The nanobody in this run covered a helical face of a bacterial four helix bundle protein, a surface where aromatic and aliphatic side chains lie among charged ones.

Target sequence: MAQKPTPKIKSFKDLQIWRKSVKVVEDIYVATRTFPKEELYGLTSQMRRSAVSVPSNISEGFARFHNKEYRQFLYMSLGSCAELSTQIIIASRLKYINNAKADILLYNIDEVSKMTMGLIKKLNTND

Starting nanobody: DVQLVESGGGLVQAGGSLGLSCAASGTISILNMMGWYRQAPGKQREMVATSTKRGSTYYADSAKGRFTISRDNAKNTVYLQMNSLKPEDTAVYYCNYAEIGADVGFSDYWGQGTQVTVSS

Residues are numbered sequentially along each chain, not by an antibody scheme. All structures and outcomes here were computed, and none was measured.

At the start, the binder's CDR2 lay against target Val22, Lys23, Glu26, Asp27 and Val30. CDR1 and CDR3 met at target Tyr29, with CDR3 extending to Tyr41 and Arg48, while framework Tyr37 and CDR3 Asp108 held target Arg33.

The first trial was K53R/G101L/F106Y. Binder Lys53 in CDR2 had no steady contact, while in CDR3 the Gly101 backbone hydrogen-bonded to target Tyr29 and Phe106 rested on Arg48. Predicted binding was far weaker, with no reliable placement of the binder. The loop may have needed glycine's flexibility, though any of the changes could have been responsible.

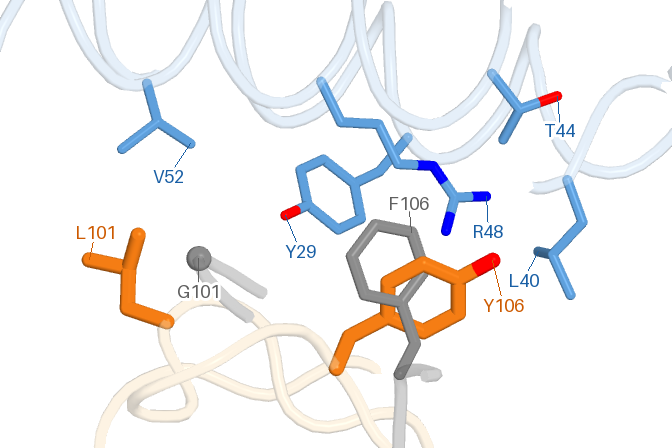
G101L/F106Y overlaid on the earlier pose near target Tyr29 and Arg48, with old side chains gray, new ones orange and target residues blue. Only one of the repeated predictions is pictured each time, with dashes for its possible hydrogen bonds; the text counts only contacts that most of the models share.

G101R/F106Y altered the same two CDR3 contacts, with target Tyr29 and Arg48, but kept binder Lys53. This was computed to be strongly unfavorable, and the pose was uncertain. K53R was thus unnecessary for such a loss, but bulk at 101 and the hydroxyl at 106 remained confounded.

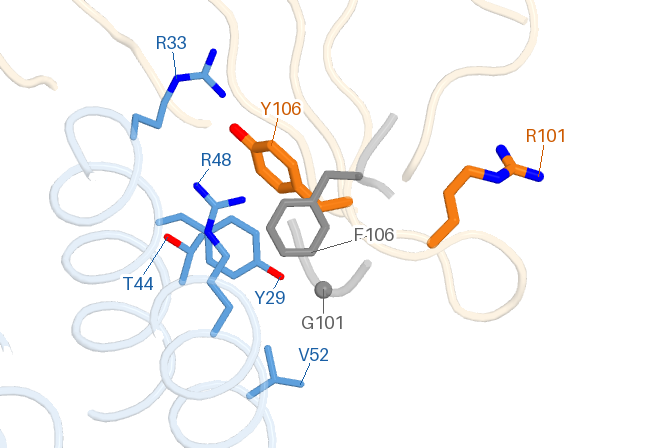
G101R/F106Y overlaid on the earlier pose near target Tyr29, Arg33 and Arg48.

I100S replaced a CDR3 isoleucine that packed against target Tyr29. Predicted binding became much weaker, leaving no dependable pose. A small, polar serine probably could not cover the ring as isoleucine had.

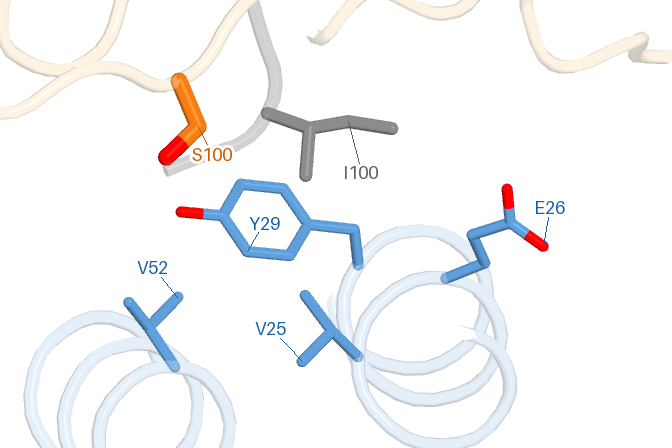
I100S overlaid on the earlier pose beside target Val25 and Tyr29.

K53R/V104G paired the change at noncontacting Lys53 with removal of the CDR3 valine side chain lying on target Tyr41. The pair was computed to be very unfavorable, and the binder's position was unresolved. Glycine may have cost packing and loosened the loop, although it was not tested alone.

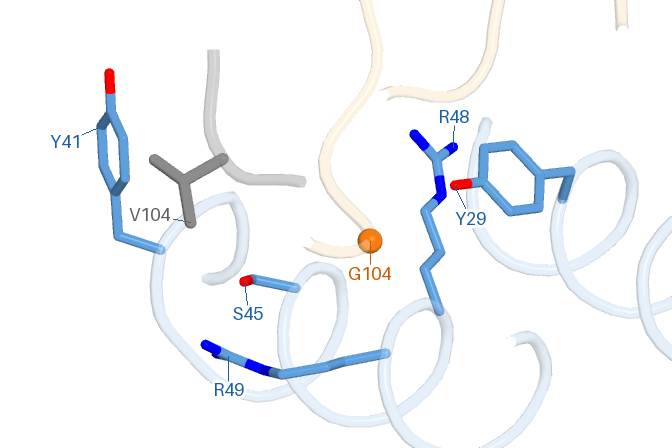
V104G overlaid on the earlier pose near target Tyr41, Arg48 and Arg49.

D108P changed the CDR3 aspartate that formed a salt bridge with target Arg33. Predicted binding was far weaker, and no trustworthy complex emerged. Proline removes the charge and restricts the backbone, and either could have mattered.

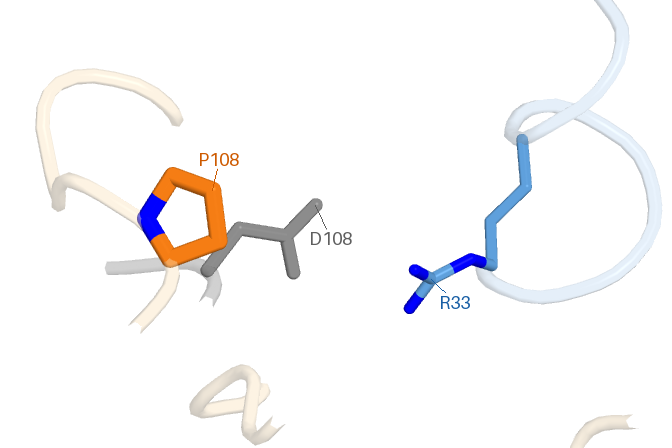
D108P beside target Arg33.

In CDR1, M33F put a ring in place of the methionine touching target Tyr29. It was computed to be highly unfavorable, with no settled pose. Rigid phenylalanine perhaps could not fit where methionine could bend.

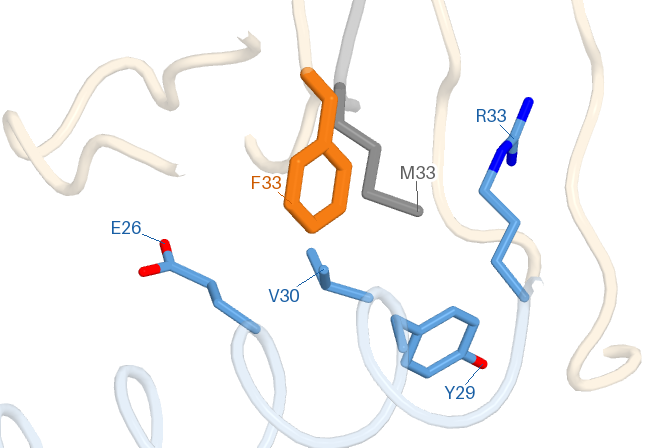
M33F among target Glu26, Tyr29, Val30 and Arg33.

Next came R54S/A102R/D103E. CDR2 Arg54 had packed on target Val22 and Glu26 and formed a salt bridge with the latter. In CDR3, Ala102 grazed Tyr29 and Asp103 had no lasting contact. Predicted binding was weaker. Ser54 hydrogen-bonded to Glu26, but Arg102 and Glu103 added no real contact, and binder Tyr37 and Ser56 stopped packing on target Arg33 and Lys23, respectively. The lost contacts apparently went uncompensated.

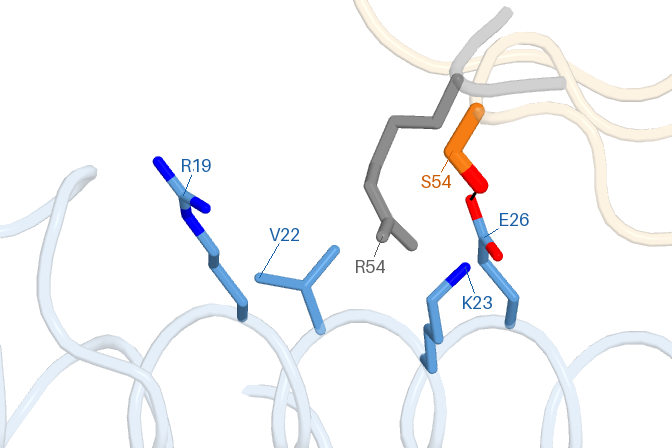
R54S near target Val22, Lys23 and Glu26.

R54S/A102E/F106L again replaced the arginine on target Val22 and Glu26 and the alanine skimming Tyr29, along with the phenylalanine on Arg48. Predicted binding was stronger, and this became the running best. The pose shifted. Ser54 packed on target Lys23 and made backbone and side-chain hydrogen bonds with Glu26, Leu106 settled against Tyr29 and Arg33, and Glu102 found no steady partner. Binder Met33 reached Val30, and Ser56 traded its Glu26 bond and Lys23 packing for hydrogen bonds to Lys23 and Asp27, while Tyr37 lost its packing on Arg33.

Since R54S appeared in both this trial and the preceding one, it could not explain the gain alone. Leucine may have fitted the new pose better, and glutamate may have suited the nearby target arginines, but neither was isolated.

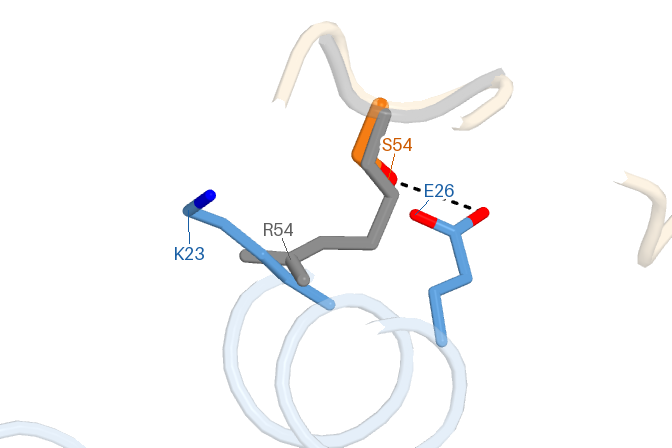
R54S near target Lys23 and Glu26, with the old binder overlaid on the new pose.

On that background came L31R/S56V/D108N. CDR1 Leu31 brushed target Val22 and Glu26, Ser56 bonded to Lys23 and Asp27, and Asp108 paired with Arg33. The set was computed to be strongly unfavorable, without a credible pose. Valine lacks serine's hydroxyl and asparagine lacks aspartate's charge, so two polar anchors were probably compromised together.

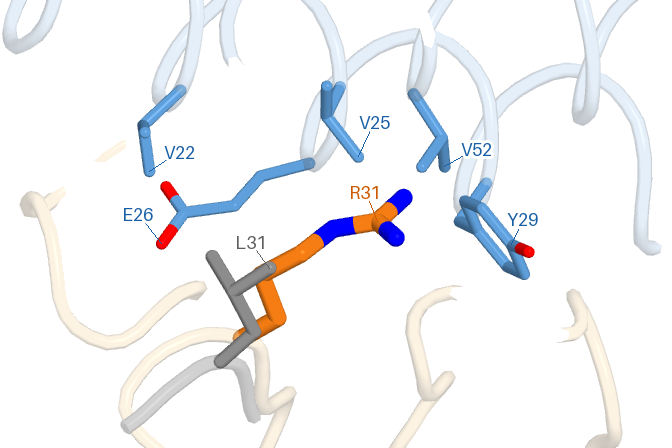
L31R overlaid on the earlier pose near target Val22, Val25 and Glu26.

S56N/I100R changed the serine bridging target Lys23 and Asp27 and the isoleucine on Tyr29. Predicted binding was much weaker, and the placement was unreliable. Arginine would bring charge to a nonpolar contact near target Arg48, though the longer asparagine might also have fitted poorly.

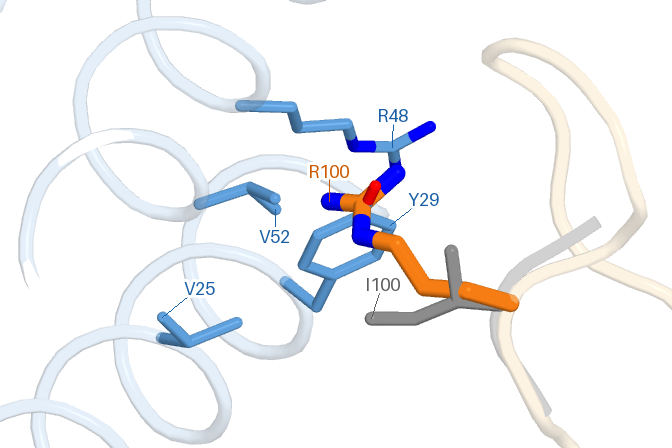
I100R overlaid on the earlier pose near target Val25, Tyr29, Arg48 and Val52.

V104R/D108W involved the Arg33 salt bridge and Val104, which now packed on target Ser45, Arg48 and Arg49 and bonded to Tyr29 through its backbone. The combination was computed to be very unfavorable, with no clear pose. It removed an acid and added a base opposite several arginines, a likely electrostatic mismatch.

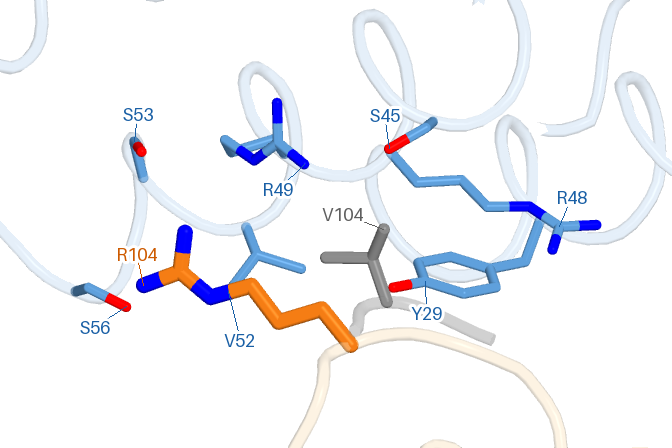
V104R near target Ser45, Arg48 and Arg49.

Y58G/I100F replaced CDR2 Tyr58, which hydrogen-bonded to target Asp27 and lay against Val30 and Lys101, and the isoleucine on Tyr29. Predicted binding was far weaker, and the binder could not be placed with confidence. Losing the whole tyrosine side chain could account for this, so the evidence against phenylalanine at 100 was inconclusive.

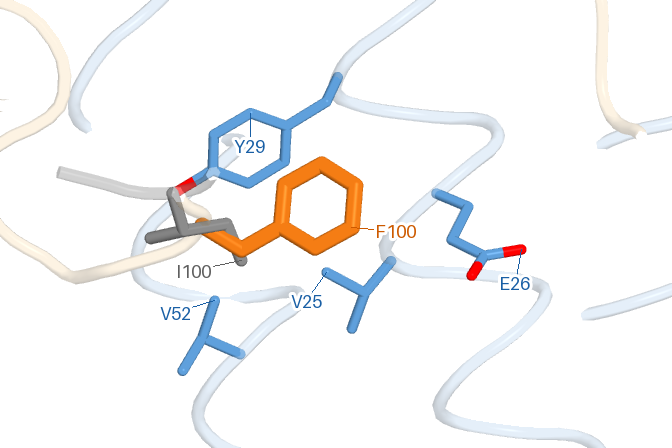
I100F among target Val25, Glu26, Tyr29 and Val52.

I30F/L31I changed two lightly engaged CDR1 residues: Ile30 skimmed target Lys13 and Trp18, and Leu31 skimmed Val22 and Glu26. Predicted binding was much stronger, and the pair joined the running best. Phe30 packed against Trp18, and Ile31 against Val22 and Glu26. Turning glancing contacts into close packing probably buried more nonpolar surface, though each change's share was unknown.

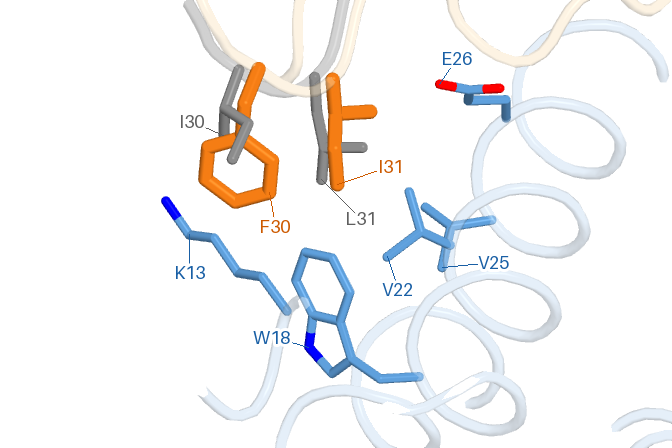
I30F/L31I near target Trp18, Val22 and Glu26.

N32E/L106F altered a CDR1 asparagine just touching target Glu26 and the leucine on Tyr29 and Arg33. This was computed to be highly unfavorable, leaving the pose in doubt. The new glutamate may have been repelled by Glu26, or phenylalanine may no longer have fitted.

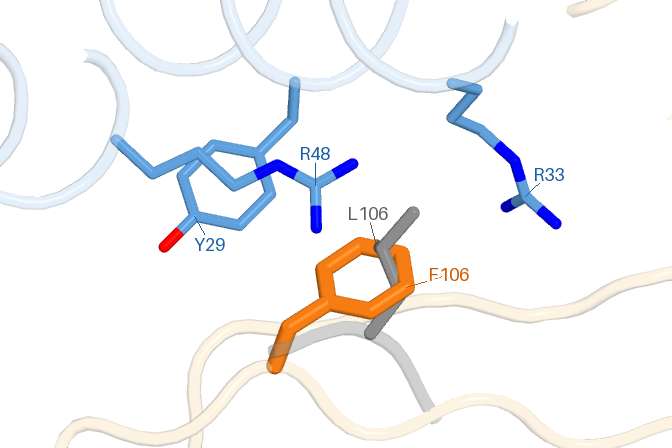
L106F near target Tyr29, Arg33 and Arg48.

T52D/L106F combined the same change at the Tyr29 and Arg33 contact with replacement of CDR2 Thr52, which packed on and hydrogen-bonded to target Glu26. Predicted binding was far weaker, with no reliable pose. Aspartate would set an acid against an acid where a hydroxyl had been, but L106F, shared with the previous trial, was equally suspect.

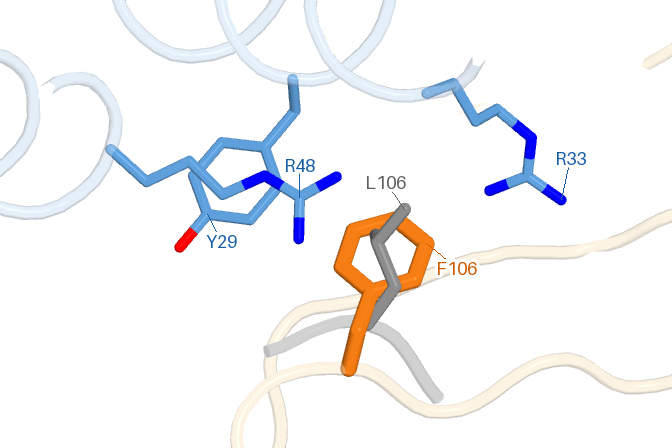
L106F overlaid on the earlier pose near target Tyr29, Arg33 and Arg48.

I31H/T50W/V104Y put rings at three positions. Ile31 had packed on target Val22 and Glu26, CDR2 Thr50 had grazed Val30, and Val104 had lain on Arg48 and Arg49. The result was computed to be strongly unfavorable. His31 kept only Val22, Trp50 packed on Val30 and Arg33, and Tyr104 touched Arg49 and Val52 while retaining the backbone bond to Tyr29. These contacts did not explain so large a loss.

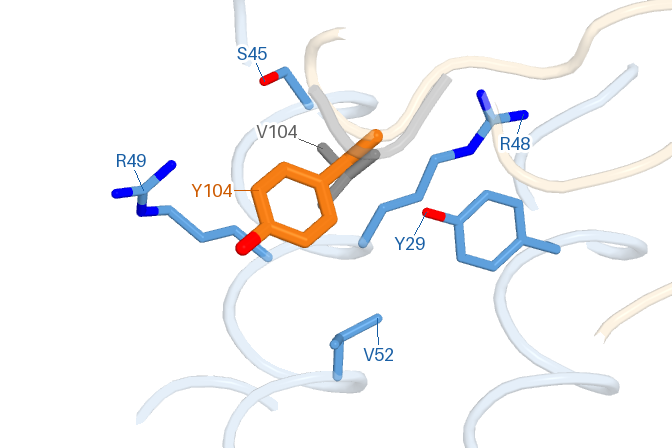
V104Y near target Tyr29, Arg49 and Val52.

V104L lengthened by one carbon the valine resting on target Arg48 and Arg49. Predicted binding was stronger, and the change was kept. Leu104 preserved the backbone bond to Tyr29 and packed on Arg49 and Val52, plausibly gaining from a nonpolar partner. Tyrosine had reached the same residues, so either its shape or its companion changes presumably accounted for the difference.

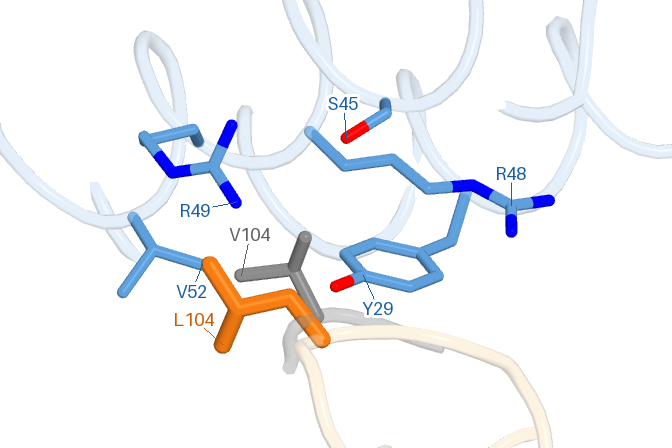
V104L near target Tyr29, Arg49 and Val52.

That design was the best overall. It carried I30F/L31I/R54S/A102E/V104L/F106L and had a confidently modelled interface, with predicted binding far stronger than at the start.

Final nanobody: DVQLVESGGGLVQAGGSLGLSCAASGTISFINMMGWYRQAPGKQREMVATSTKSGSTYYADSAKGRFTISRDNAKNTVYLQMNSLKPEDTAVYYCNYAEIGEDLGLSDYWGQGTQVTVSS

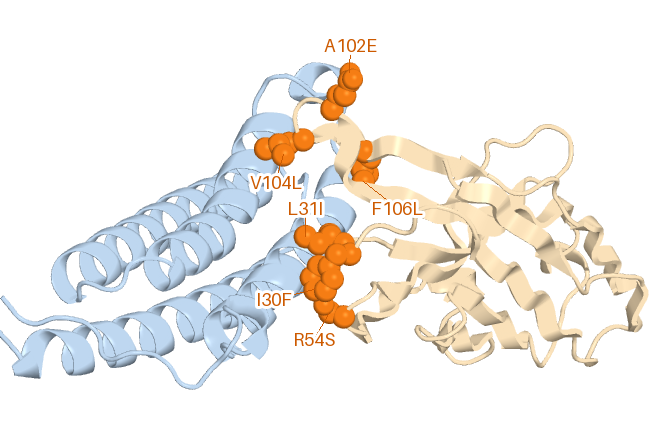
The final complex, with the target pale blue, the binder pale orange and side chains differing from the start as orange spheres.

For this target, the predictions favored nonaromatic hydrophobic side chains around its Tyr29, supplied by binder Met33, Ile100 and Leu106, with Leu104 reaching Arg49 and Val52. They favored extending that packing with Phe30 on target Trp18 and Ile31 on Val22. Along the target's charged strip of Lys23, Glu26 and Asp27, the best design used hydroxyl-bearing Thr52, Ser54, Ser56 and Tyr58, and it held target Arg33 with Tyr37 and the acidic Asp108.

The clearest changes to avoid were serine at binder position 100, phenylalanine at 33 and proline at 108, each computed to be unfavorable on its own. Judging only from combined changes, the predictions also disfavored acids facing target Glu26, arginine facing the Arg48 and Arg49 patch, large residues at 101, a ring at 106, and loss of the hydroxyl side chains at 56 and 58.